The starting design is a 92-residue helical minibinder set against bacterial ribose 5-phosphate isomerase B. Nothing here is measured: structures and binding effects alike are computed predictions.

Target sequence: MHKVVALGADHRGYPLKEFLKENLTKLGYRVIDVGTNKPESCDYPDFARAVARKVAGGEAEFGIVIDSAGIGSAIAANKVKGIRAGVCWDITTAEQIRLHNNANVMCLGADVIAPARALEMAKKFLSTRYEPNERYDRRLKKIEDIENLR

Starting binder sequence: MSEEEKKEIKEEVKKLLDKASEIISEQILKNEDGQKEVYVWAFVKFVKEGLEKGMSLEKVAKEIKEELEKIRGIEEFEEIYKILMEIYKALE

In silico complex, binder last:
């Protein structure tokens, strides 16, 4: 069974997005590529939103958004209801965001993370299951309550 | 140039782009720092996909020329430079 992954990036993340798309497709993932599809300057919130909508709407199970540092994309993606997006910078954070935070979107900084490591992070993120327990579930409920105040 | 000659040139260019893509991908996967390489890899993929979707040989030549200027003199790209130059000369 192959998971569906939405990928998005601004121009700074475009080369890394293309690299991840090629390699994840070879590994059997179905990739929804929301852009950008050109190297020209563009605005990261457009692609963060597009990925988040694919995930929140159920077309993709997970999303990966790439910009220069990953930070702005996480801010933007988290504005979409139902999205838990986090910035990851190594294999450990890519795993823990799944295990403990049940994140459905991972954000990467193309200026910070080497492409080979980003690929290993993507594989870890996509293959790791949430590890339910009372403590984690309680905290996720509190995050959801904050979201519903809006 | 005949339609058969154009087809033969396109196939040779595709083979050279595939070779370049393989070389760069290996560099990325073996290198602790592949950030410069991923830009060149993405360029090669862009041209390869463009050619498959009908990008003209003239536009391919223009794109290759611009990339050659960007990577000229960079030691880790010497082999890629030679391949892209071979493509450019075939299209010139």
């Amino acid at each position: 069974m192959h998971k569906v992954v939405a990928l998005g990036a601004d121009h700074r993340g475009y080369p890394l997005k293309e690299f991840l798309k090629e390699n994840l497709t070879k590994l059997g993932y179905r990739v929804i590529d929301v852009g950008t599809n050109k190297p020209e300057s563009c605005d990261y919130p457009d692609f963060a939103r597009a990925v988040a909508r694919k995930v929140a709407g159920g077309e993709a199970e997970f999303g990966i958004v790439i910009d220069s540092a990953g930070i702005g994309s996480a801010i933007a993606a988290n504005k979409v209801k139902g999205i838990r997006a986090g910035v990851c910078w190594d294999i450990t954070t890519a795993e823990q965001i799944r295990l403990h935070n049940n994140a459905n979107v991972m954000c990467l900084g193309a200026d910070v993370i080497a492409p080979a490591r980003a690929l290993e992070m993507a594989k870890k993120f996509l293959s790791t299951r949430y590890e339910p327990n009372e403590r984690y579930d309680r905290r996720l409920k509190k995050i959801e309550d904050i979201e519903n105040l809006r | 140039m005949s339609e058969e000659e154009k087809k033969e040139i396109k196939e040779e260019v595709k083979k050279l782009l595939d070779k370049a893509s393989e070389i760069i991908s290996e560099q990325i996967l073996k290198n602790e720092d592949g950030q410069k390489e991923v830009y060149v890899w993405a360029f090669v993929k862009f041209v390869k996909e463009g050619l498959e979707k009908g990008m003209s040989l003239e536009k391919v030549a223009k794109e290759i020329k611009e990339e050659l200027e960007k990577i000229r003199g960079i030691e880790e790209f010497e082999e890629i430079y030679k391949i892209l130059m071979e493509i450019y000369k075939a299209l010139e």

The binder sits on the target through its first two helices. From helix 1, Ile28 and Leu29 rest against target Phe19, and Ile28 also meets target Pro115. From helix 2, Val38 contacts target Pro15, Phe19 and Pro115, while Tyr39 and Ala42 lean on target Pro15. Binder Trp41 lies across target Glu18, Phe19 and Glu22, and binder Lys45 forms salt bridges with both glutamates. Binder Gln35 hydrogen-bonds to the backbone of a target loop at Ala110 and Asp111.

Each design is made from the best one so far, called the parent, and compared with it.

## Design 1: S25M

Binder Ser25, in helix 1, only grazes target Phe19. The S25M variant is predicted to engage the target more strongly than the parent does. Methionine settles against the Phe19 ring, probably because its long, flexible, nonpolar side chain covers surface that serine can hardly reach. S25M is carried forward.

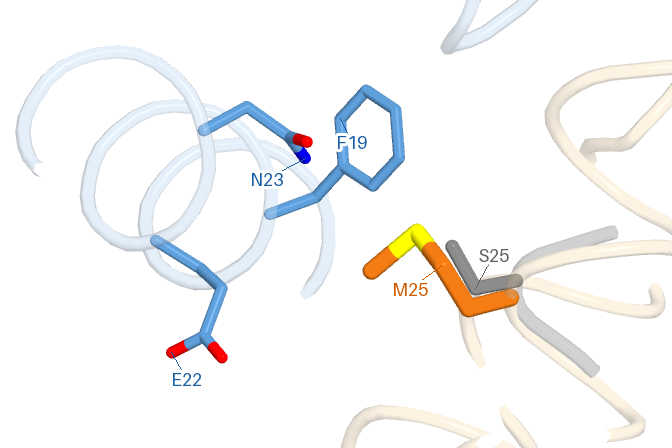
S25M beside target Phe19, Glu22 and Asn23, with the old side chain gray, the new one orange and target residues blue. Throughout, dashed lines are the polar contacts of just the one model drawn; the text follows the consensus of the predictions, so the two can differ.

## Design 2: I28V and G34A

Binder Ile28 contacts target Phe19 and Pro115, and Gly34, in a binder loop, brushes the same proline. I28V with G34A versus the parent: a large predicted advantage to the parent. Valine keeps the same partners, and alanine lightly touches target Ala114 and Pro115, so the contacts do not explain a loss this large. Valine may fill the space less well, or the loop may need glycine's flexibility. Neither substitution is kept.

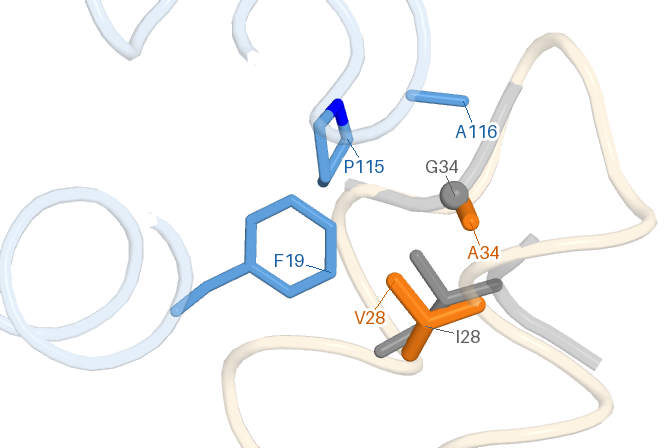
I28V and G34A with target Phe19, Pro115 and Ala116.

## Design 3: V38L and E63R

Binder Val38 sits among target Pro15, Phe19 and Pro115, while binder Glu63, in helix 3, has no lasting contact with the target. After V38L and E63R, the binder is expected to hold on more tightly than the parent does. Leucine keeps valine's partners and also reaches target Leu16, whereas the arginine stays out of the interface. Elsewhere, binder Lys45 now lies against target Glu18, and binder Gln35 loses its hydrogen bond to target Asp111. Better filling of the hydrophobic patch is a plausible reason, though V38L is not tested alone. Both substitutions are carried forward.

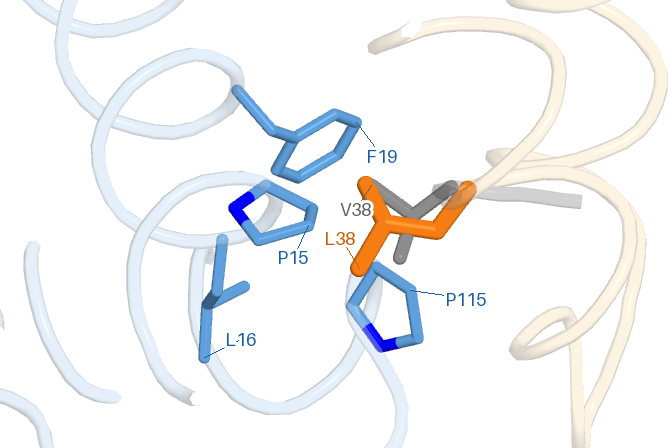
V38L among target Pro15, Leu16, Phe19 and Pro115.

## Design 4: E32M and L38I

Binder loop residue Glu32 skims target Ala114, and binder Leu38 contacts target Pro15, Leu16, Phe19 and Pro115. The model says E32M with L38I weakens the interface. Isoleucine meets the same residues, methionine only brushes target Ala114 and Arg117, and binder Met25 loses a contact it has in the parent with target Asn23. Isoleucine branches closer to the backbone and may fit less well, but the loop substitution could also be responsible. The parent stays.

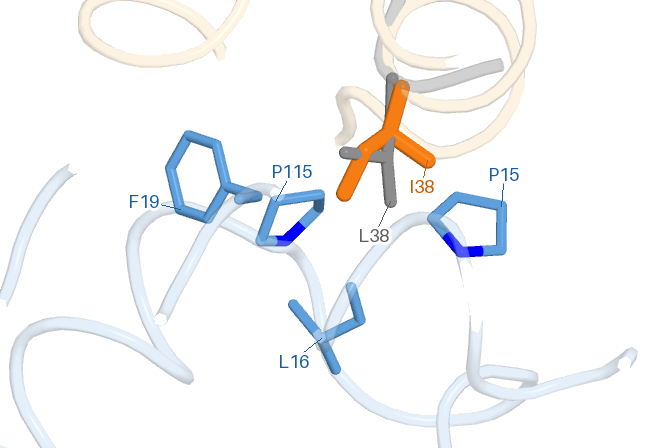
L38I among target Pro15, Leu16, Phe19 and Pro115.

## Design 5: I24L and Q35F

Binder Ile24 makes no stable target contact, and in this parent binder Gln35 hydrogen-bonds to the backbone of target Ala110 and Ile113. If I24L and Q35F are introduced, the predicted verdict for binding is improvement. The phenylalanine lies along the target loop at Asp111, Val112, Ile113 and Ala114, while the leucine remains outside the interface. A broad ring may gain more by covering this loop than glutamine does from hydrogen bonds that compete with water, although an indirect effect of I24L cannot be excluded. Both are carried forward.

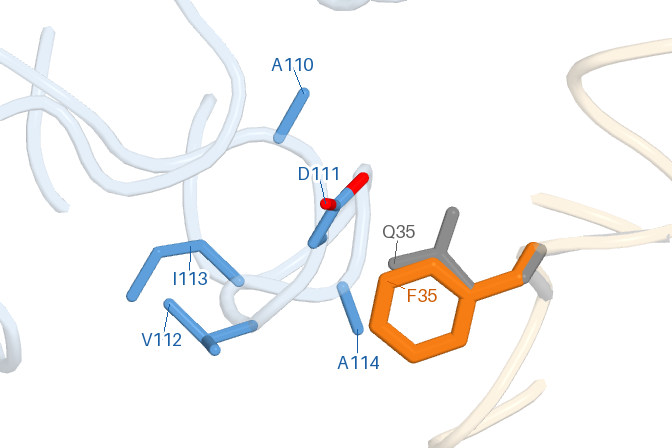
Q35F along the target loop from Ala110 to Ala114.

## Design 6: L38E and F46L

Binder Leu38 occupies the hydrophobic patch around target Phe19, and binder Phe46, further along helix 2, rests on target loop residues Lys38 and Pro39. The variant with L38E and F46L is predicted to engage the target far less strongly than the parent does. Glutamate retains target Pro15, Leu16 and Pro115 and hydrogen-bonds to the Leu16 backbone, but loses Phe19. Binder Leu46 meets target Tyr14 and Pro39. Burying a charge probably costs more than the hydrogen bond repays, and losing the ring at position 46 may add to that. Both substitutions are dropped.

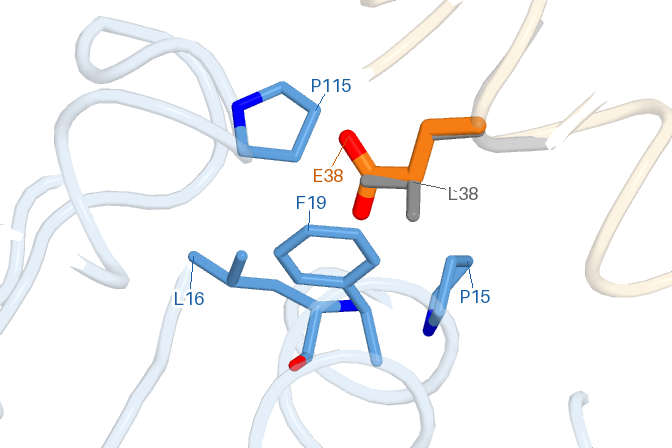
L38E among target Pro15, Leu16, Phe19 and Pro115.

## Design 7: W41Y

Binder Trp41 spans Glu18, Phe19 and Glu22 on a target helix. After W41Y, the modelled binder holds on more loosely than the parent does. Tyrosine rests only against target Phe19. Binder Met25 gains contact with target Glu22, while binder Lys45 loses its packing and salt bridge with target Glu18. The smaller ring probably covers too little of the helix, and Trp41 stays.

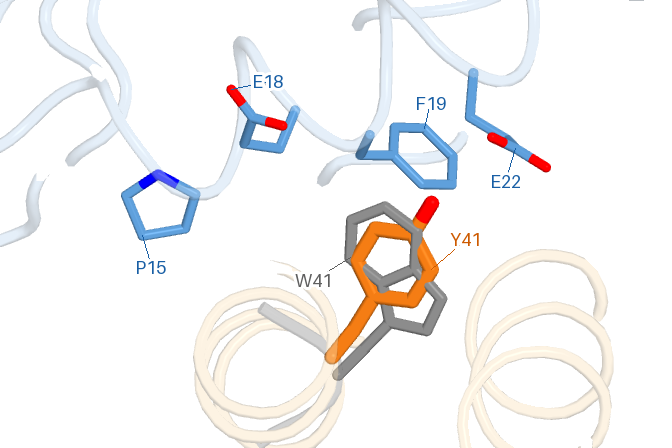
W41Y facing target Pro15, Glu18, Phe19 and Glu22.

## Design 8: W41Y and E52L

Binder Trp41, which covers target Glu18, Phe19 and Glu22, is replaced again, now together with binder Glu52, a helix 2 residue with no regular target partner. W41Y with E52L versus the parent: the predicted advantage goes to the parent. Tyrosine contacts target Phe19 and this time hydrogen-bonds to Glu22, while the leucine finds no partner. Binder Met25 and Lys45 change contacts as in design 7, and binder Glu49 is no longer near the like charge of target Glu18. Neither the hydrogen bond nor the eased repulsion seems to make up for tryptophan's broad face. The parent is retained.

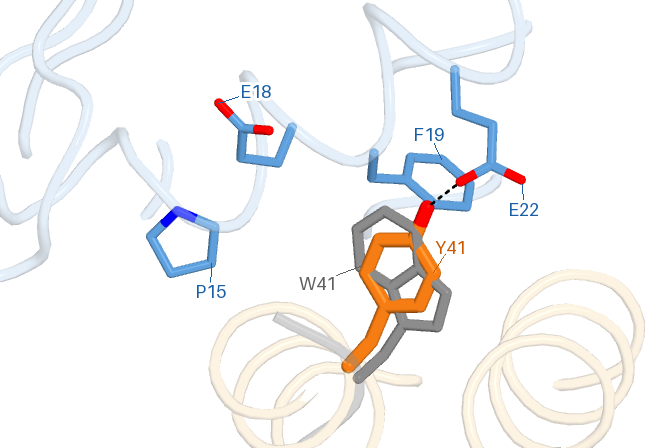
W41Y in this paired design, with target Pro15, Glu18, Phe19 and Glu22.

## Design 9: F35N and L38A

Binder Phe35 covers the target loop from Asp111 to Ala114, and binder Leu38 fills the neighbouring hydrophobic patch. The model says F35N with L38A greatly weakens the interface. Asparagine only skims target Ala110, Ile113, Ala114 and Pro115, and alanine hardly reaches target Pro15 and Pro115. Binder Met25 also loses target Asn23, and binder Lys45 comes near the like charge of target Lys21. The likely cause is lost nonpolar packing, with each substitution's share unknown. Neither is kept.

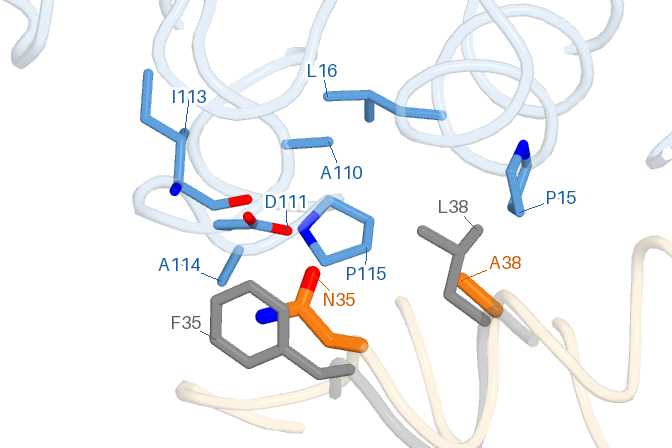
F35N and L38A with target Pro15, Leu16, Ala110, Asp111, Ile113, Ala114 and Pro115.

## Design 10: E69K

Binder Glu69, in helix 3, has no persistent contact with the target. If E69K is introduced, the computed verdict for binding is essentially no change. Lysine finds no partner either, so the charge reversal is probably too remote to matter. The parent stays.

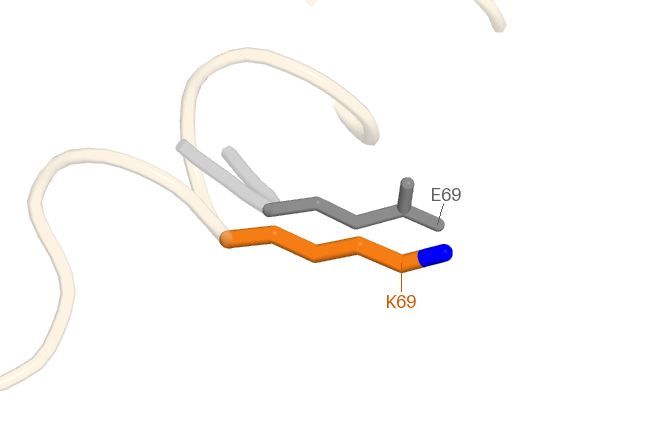
E69K, with no target residue close enough to be drawn.

## Design 11: D33Y

Binder loop residue Asp33 lightly touches target Ala114 and Pro115. The D33Y variant is predicted to engage the target less strongly than the parent does. Tyrosine makes the same glancing contacts, which leaves the result unexplained. Aspartate often stabilizes turns and may help shape this loop. Asp33 is retained.

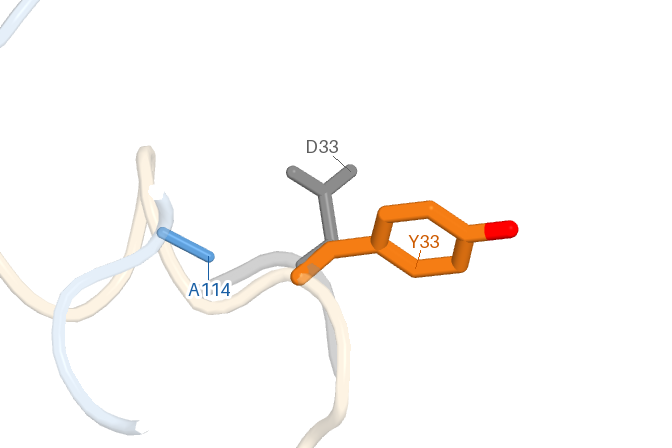
D33Y near target Ala114.

## Design 12: F35M and A42R

Binder Phe35 lies along target Asp111 to Ala114, and binder Ala42 sits against target Pro15. With F35M and A42R set against the parent, predicted binding favors the parent. Methionine covers only target Val112 and Ile113. Arginine reaches target Tyr14, Pro15 and Glu18 and forms a salt bridge with the last, but binder Lys45 loses its hold on that glutamate and binder Phe46 loses target Pro39. Reduced loop coverage, crowding by arginine or both may be responsible. Neither substitution is kept.

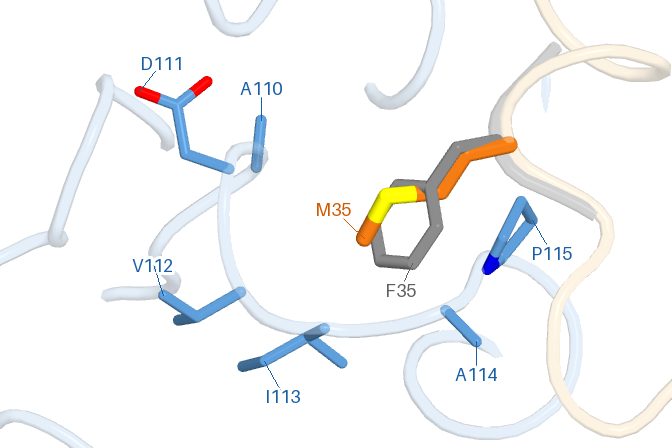
F35M beside the target stretch from Ala110 to Pro115.

## Design 13: M25N

In this parent, binder Met25 rests against target Phe19 and Asn23. After M25N, the binder is expected to hold on more loosely than the parent does. The new side chain hydrogen-bonds to target Asn23 but gives up the packing against Phe19. As with the original serine, a short polar group appears to be a poor match for the ring. Met25 stays.

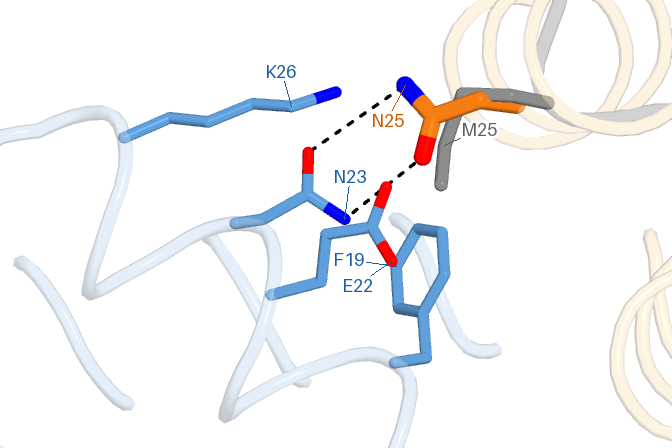
M25N with target Phe19, Glu22, Asn23 and Lys26.

## Design 14: K45G

Binder Lys45 lies against target Glu18 and forms salt bridges with it and Glu22. The model says K45G leaves the interface about as strong as the parent's. Glycine keeps none of these contacts, which suggests that they add little net binding, as is common for salt bridges exposed to water. Their disruption is therefore an unlikely explanation for designs 7, 8 and 12. K45G is not carried forward.

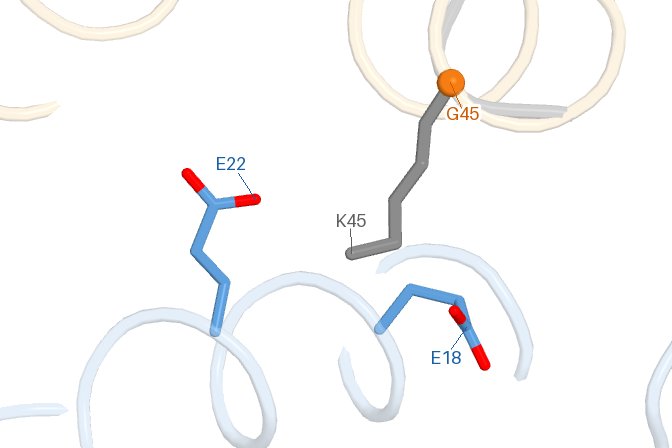
K45G opposite target Glu18 and Glu22.

## Design 15: M25S and L38V

Binder Met25 contacts target Phe19 and Asn23, and binder Leu38 contacts target Pro15, Leu16, Phe19 and Pro115. If M25S and L38V restore the starting residues, the predicted verdict for binding is impairment. Serine again only grazes target Phe19, valine falls short of target Leu16, and binder Lys45 loses its packing against target Glu18. This fits the inference from designs 1 and 3 that nonpolar reach matters here. The parent stays.

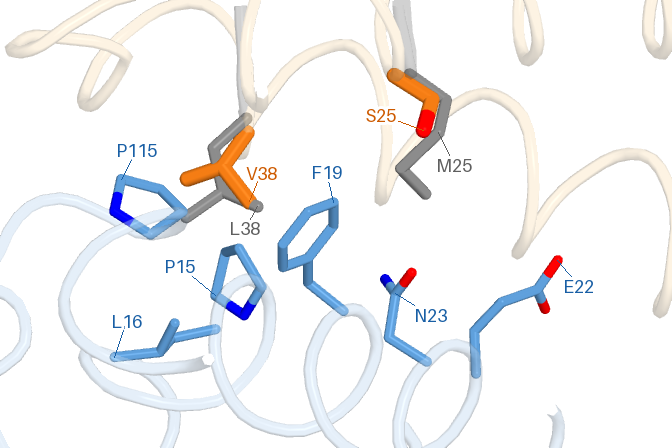
M25S and L38V with target Pro15, Leu16, Phe19, Glu22, Asn23 and Pro115.

## The best design and what the target wants

Design 5 is the best overall, carrying I24L, S25M, Q35F, V38L and E63R. It is predicted to bind far better than the starting design, and its interface is modelled with confidence.

Final binder sequence: MSEEEKKEIKEEVKKLLDKASEILMEQILKNEDGFKELYVWAFVKFVKEGLEKGMSLEKVAKRIKEELEKIRGIEEFEEIYKILMEIYKALE

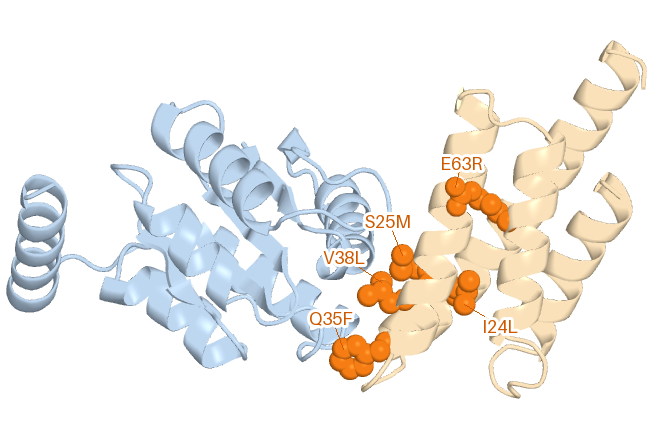
The final complex, with the target pale blue, the binder pale orange and side chains that differ from the start as orange spheres.

The predictions favor broad nonpolar coverage of target Pro15, Leu16, Phe19 and Pro115 and of the loop from Asp111 to Ala114. The clearest evidence, from single substitutions, supports a long nonpolar methionine at binder position 25 and a large tryptophan ring at 41. Paired substitutions point to leucine at 38 and phenylalanine at 35. Binder Ile28, Leu29, Tyr39, Ala42 and Phe46 complete the contact surface, though none is tested alone.

The predictions disfavor short or polar side chains at binder positions 25, 35 and 38, a charge at 38, a smaller ring at 41 and tyrosine at 33. Every design that alters the binder loop at 32 to 34 fares worse, so that stretch calls for caution. The charges at binder positions 45 and 69 appear to matter little, and trading close hydrophobic packing for a new hydrogen bond or salt bridge is not predicted to pay.